Mutational analysis of a nanobody designed against ribonuclease H

Target, ribonuclease H from Actinomycetota: MSVLCSDLCDAECVTTVVYTDGACSGNPGPGGWAWAVVDGGFASGGEAHSTNQRMEIMAAFEAVKSHSGPLEVVSDSTYVVHCFRDRWHDGWKRRGWKNSQRKPVANRDLWEPFIDLVLSRGDVTFRWVKGHAGDPMNDLVDRLAVEAATTQREASGSERPTNLGPADTFGTGESAQGIVDDSRAYPDDDQLSLF

Starting nanobody: QVQLVESGGGLVQPRGSLRLSCAASGFTSSILMMSWYRQAPGKEREMVSTIILFNNRTNYSDSVKGRFTISRDNAKNTVYLHMNSLKPEDTAVYYCNALIRSGSPWGQGTQVTVSS

The site includes a target strand and loop running from Asp21 to Pro30, a helix bearing Asp142, Val146, Glu147 and Thr150, and loops carrying His132 and Phe170. All structures and changes in binding come from computer evaluation of predicted interfaces, and none is measured. Numbering is sequential along each chain, without an antibody numbering scheme. Every mutation is in the nanobody, and each mutant is built on and compared with the baseline, the best design so far.

1. Here I52L and S102D are examined together. Ile52 in CDR2 rests against the target's Val146, Glu147 and Thr150, while Ser102 in CDR3 grazes target His132 and Arg184. Predicted binding is diminished, and the starting design remains the baseline. No reliable pose emerges. Leucine's different branching may fit the helix poorly, or the new charge may be unwelcome, but the two effects cannot be separated.

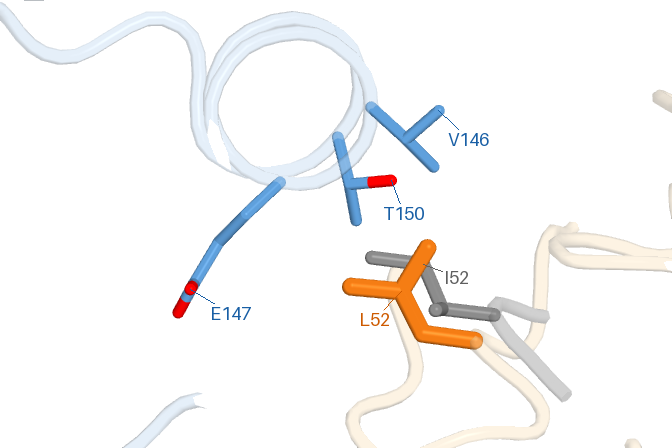
The I52L mutation beside target Val146, Glu147 and Thr150, with the old side chain gray, the new one orange and target residues blue. In every panel, a dashed line is a polar contact in that particular model; the text counts only contacts that most of the models share.

2. This mutant combines S29F and R57I. Ser29 in CDR1 has no consistent target contact, and Arg57 in CDR2 forms a salt bridge with target Glu147. Following these mutations, the nanobody is predicted to bind more strongly, and both enter the baseline. Phe29 reaches target Asp181, while Ile57 lies against Glu147. The added nonpolar contact may outweigh the lost ion pair, though neither mutation can be credited alone.

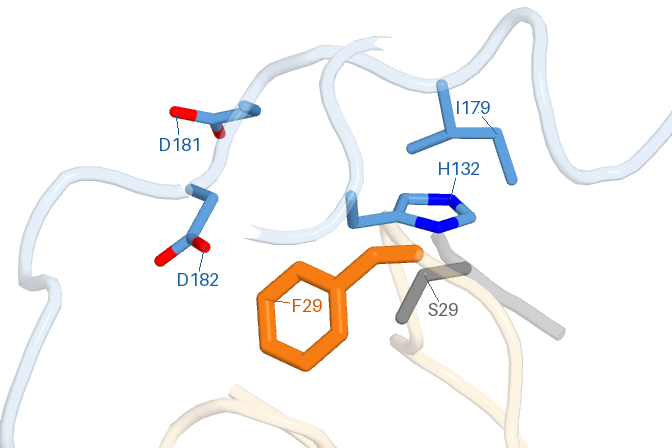
The S29F mutation with target His132, Ile179, Asp181 and Asp182.

3. S104N changes a CDR3 serine that only brushes the target's Cys24 and Gly26. The nanobody is expected to hold the target far more tightly, and this mutant becomes the baseline. Asn104 hydrogen-bonds to the backbone of target Cys24 and to Asn52, and lies along Gly26 and Asn27. Its longer side chain, with an amide that both donates and accepts hydrogen bonds, probably reaches polar partners that serine cannot.

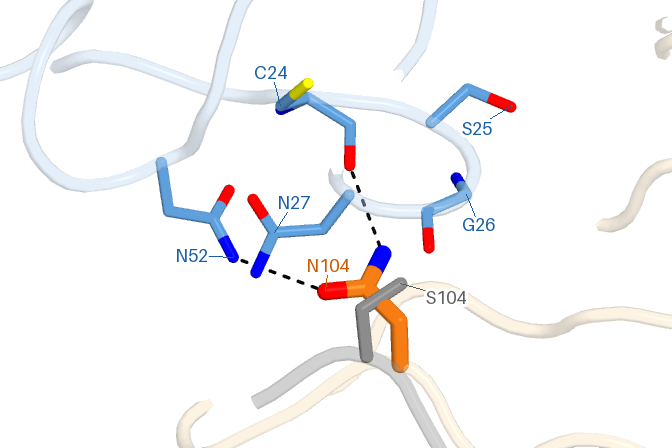
The S104N mutation with target Cys24 through Asn27 and Asn52.

4. What is modeled next is S30Q, at a CDR1 serine that hydrogen-bonds to target Thr169. It appears to leave binding essentially unaffected and is not adopted. Gln30 still touches Thr169, but without the hydrogen bond. Either that bond contributes little or the new packing compensates for it.

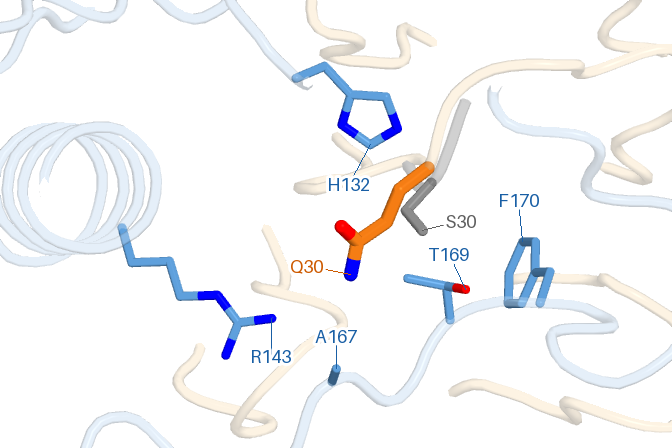
The S30Q mutation with target Thr169, Phe170 and nearby residues.

5. N55I is paired with N104G. Asn55 in CDR2 has only marginal contact with target Glu147 and Leu164, whereas Asn104 bonds to target Cys24 and Asn52. Predicted binding deteriorates sharply, so the baseline stands. The mutant has no dependable pose. Glycine removes the amide that mutant 3 introduced and may loosen CDR3, a plausible cause, although N55I may also contribute.

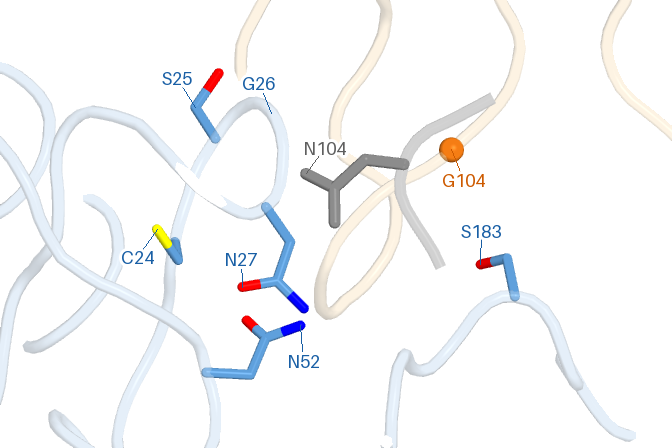
The N104G mutation with target Cys24 through Asn27, Asn52 and Ser183.

6. Here R101S is examined, at a CDR3 arginine that lies against target His132. Predicted binding is greatly diminished, and Arg101 stays. Ser101 still touches His132, and the nanobody's Phe27 gains contact with target Thr172, so the contacts alone do not explain the loss. Positive charge may matter: in the starting model, Arg101 forms salt bridges with target Asp139 and Asp142.

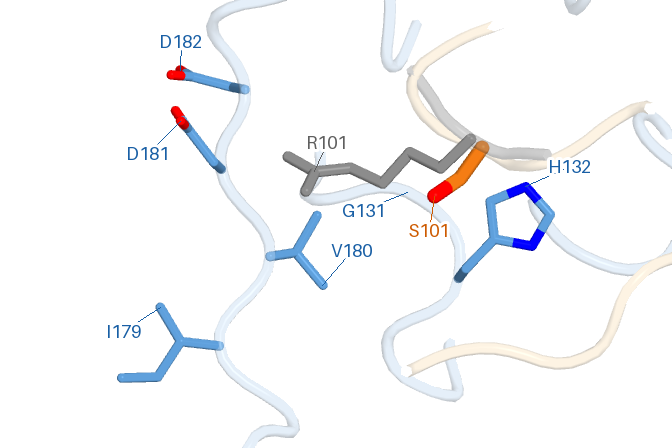
The R101S mutation with target Gly131, His132 and Ile179 through Asp182.

7. M33E replaces a CDR1 methionine that fits against the target's Ser25 and Val146. Following this mutation, the nanobody is predicted to bind much more weakly, and the baseline is retained. No trustworthy pose is found. A carboxylate is costly to strip of water and probably suits the nonpolar surface of Val146 poorly.

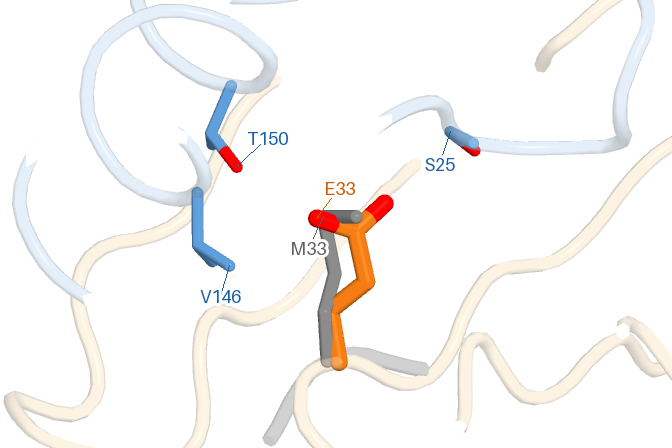
The M33E mutant laid onto the earlier design's pose, with target Ser25, Val146 and Thr150.

8. R101T again alters the arginine beside target His132. The nanobody is expected to hold the target far more loosely, and the mutation is dropped. Its pose is too uncertain to assign contacts. Like serine, threonine lacks arginine's reach and charge, which may be the common cause.

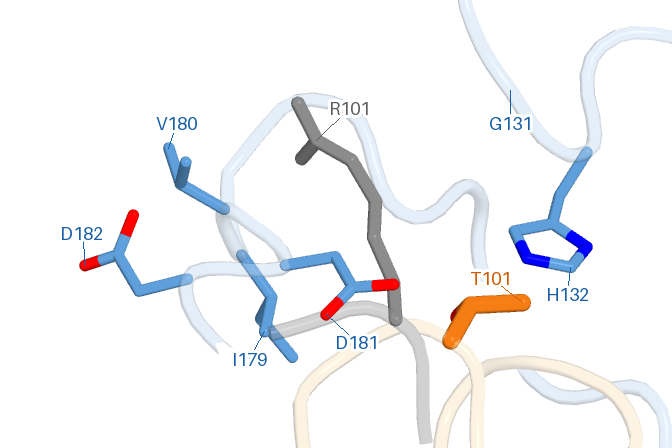
The R101T mutation with target Gly131, His132 and Ile179 through Asp182.

9. In R101A, the same arginine at target His132 is cut back to a methyl group. This appears to impair modeled binding, though less severely than serine or threonine, and Arg101 remains. Ala101 keeps the His132 contact. All three results suggest that touching the histidine is insufficient without a long, basic side chain. The contacts do not show why alanine costs least.

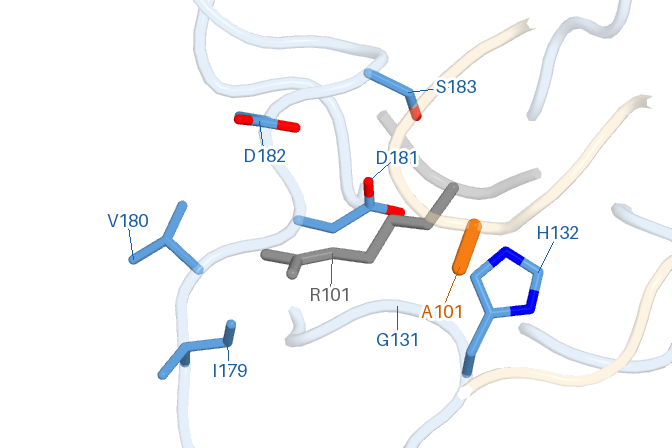
The R101A mutation with target Gly131, His132 and Ile179 through Ser183.

10. This mutant joins F29S with N55I. In the baseline model, Phe29 rests on target Ile179, and Asn55 skims target Glu147 and Leu164. Predicted binding deteriorates markedly, and neither mutation is kept. Ser29 has no lasting contact, Ile55 meets Leu164, and the nanobody's Arg101 gains a hydrogen bond to the backbone of target Gly131. Losing the aromatic ring may be responsible, but N55I is shared with mutant 5 and could be harmful in both.

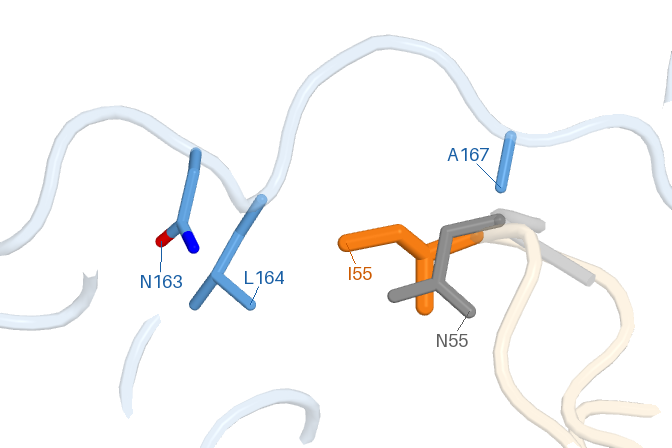
The N55I mutation, with the old binder laid onto the new pose, near target Asn163, Leu164 and Ala167.

11. Here S35T is examined, at a CDR1 serine that hydrogen-bonds to target Ser25. Predicted binding is diminished, and the baseline is unchanged. Thr35 preserves the hydrogen bond, so the contacts offer no explanation. Its extra methyl group may crowd the site.

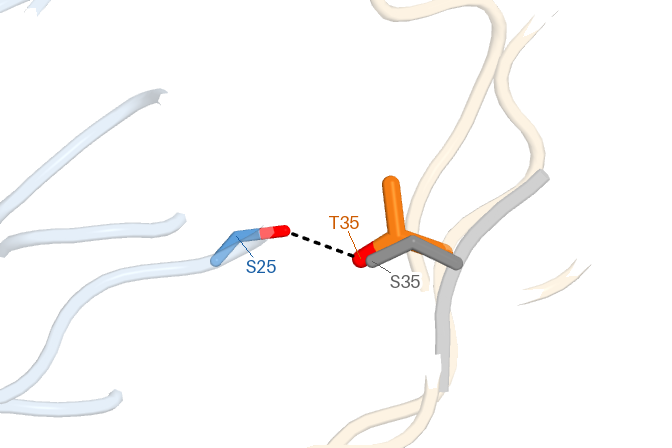
The S35T mutation with target Ser25.

12. L99F enlarges a CDR3 leucine that scarcely reaches the target's Ala23, Cys24 and Val146. Following this mutation, the nanobody is predicted to bind more strongly, and Phe99 joins the baseline. The ring settles against Ala23 and Val146. It probably fills nonpolar space between the target's strand and helix that leucine leaves open.

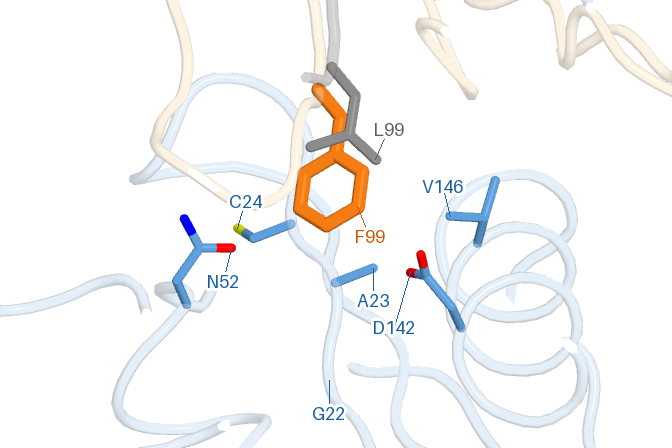
The L99F mutation with target Ala23, Cys24, Val146 and their neighbors.

13. T50H changes a CDR2 threonine that contacts target Thr150. The nanobody is expected to hold the target much more loosely, so Thr50 stays. His50 still meets Thr150, but the nanobody's Asn59 stops packing there, and its Tyr37 loses a hydrogen bond to the backbone of target Gly26. New bonds from nanobody Trp106 to that backbone and from Asn74 to target Asp168 evidently do not compensate. The bulky ring may shift the surrounding interface.

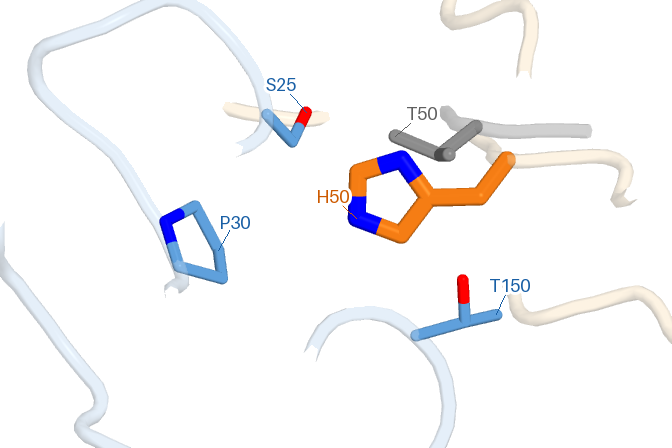
The T50H mutation with target Ser25, Pro30 and Thr150.

14. What is modeled here is M33I, at the methionine spanning target Ser25 and Val146. It appears to impair binding severely and is not carried forward. Ile33 retains Val146 but loses Ser25, and the nanobody's Asn59 no longer packs against target Thr150. Taken with M33E, this suggests that the position needs methionine's flexible reach as well as nonpolar character.

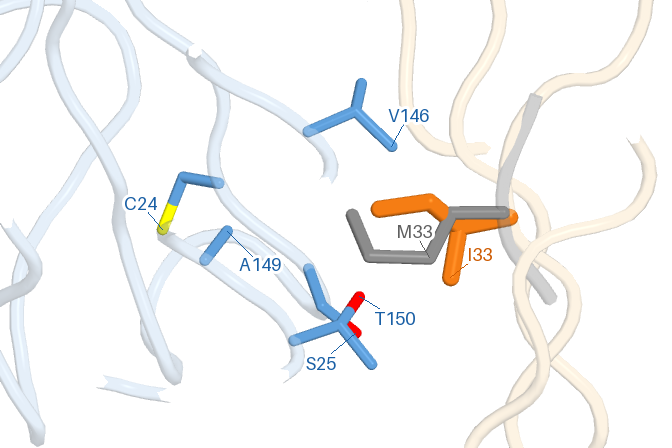
The M33I mutation with target Ser25, Val146, Thr150 and their neighbors.

15. F27L replaces a CDR1 phenylalanine lying against target Phe170. Predicted binding holds roughly steady, and the baseline keeps Phe27. Leu27 makes no consistent target contact, but the neighboring Thr28 now meets Phe170. Several other nanobody residues also surround that ring, which may make this one contact dispensable.

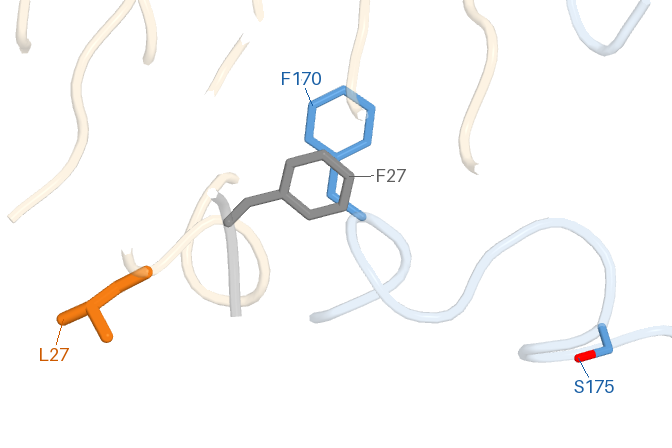
The F27L mutation with target Phe170 and Ser175.

16. Here T50S is examined, removing a methyl group from the threonine that contacts target Thr150. Predicted binding is greatly diminished, and the mutation is discarded. Ser50 only grazes Thr150. Since the larger histidine also fares badly, this position probably requires a close match in size and shape.

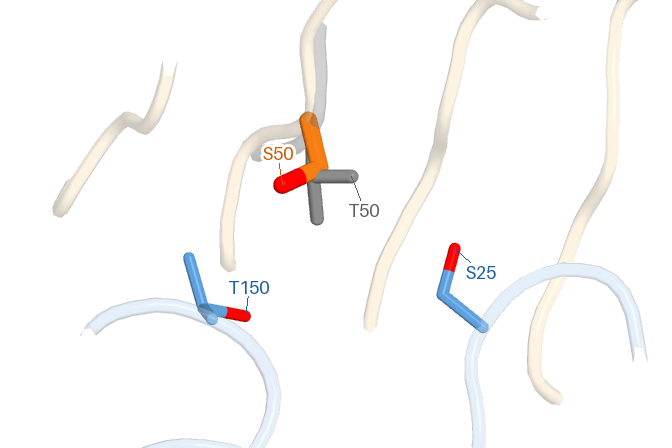
The T50S mutation with target Ser25 and Thr150.

The best design overall is mutant 12, which carries S29F, R57I, L99F and S104N. Its interface is modeled with confidence, and it is predicted to bind far better than the starting nanobody.

Final nanobody: QVQLVESGGGLVQPRGSLRLSCAASGFTFSILMMSWYRQAPGKEREMVSTIILFNNITNYSDSVKGRFTISRDNAKNTVYLHMNSLKPEDTAVYYCNAFIRSGNPWGQGTQVTVSS

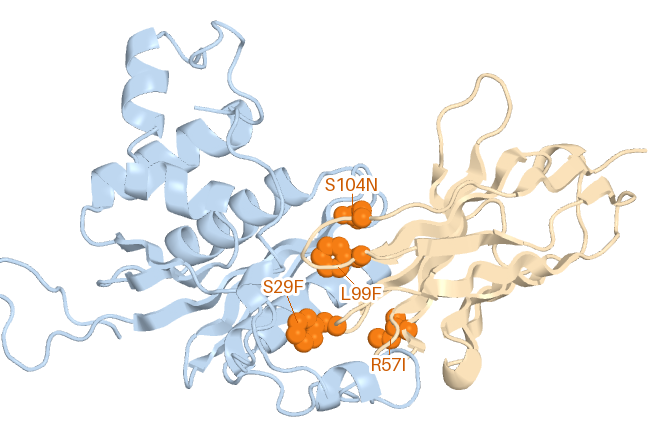
The final complex, with the target pale blue, the nanobody pale orange and the side chains that differ from the start as orange spheres.

Against this target, the predictions favor hydrogen bonding along the Cys24 to Asn27 segment, supplied by the nanobody's Asn104, Ser35, Tyr37 and Asn97. Around target Val146 and Thr150 they favor closely fitted, largely nonpolar side chains: aromatic Phe99, flexible Met33 and compact Thr50, with Ile52 alongside. Near target His132 they favor the long, basic Arg101, which forms salt bridges with target Asp76 and Asp142 in the final model. Phe29 covers target His132 and Ile179, although its benefit is never isolated, and Ile57 ends with no steady contact. Target Phe170 is enclosed by CDR1, CDR2 and framework residues, and the nearby mutations F27L and S30Q are tolerated.

The predictions argue against short side chains at nanobody position 101, an acidic or branched replacement for Met33, a larger or smaller residue at 50, and added bulk at 35. Even conservative mutations are predicted to be costly at these last three positions, whereas the two gains traceable to a single mutation both come from enlarging a CDR3 residue that falls just short of the target.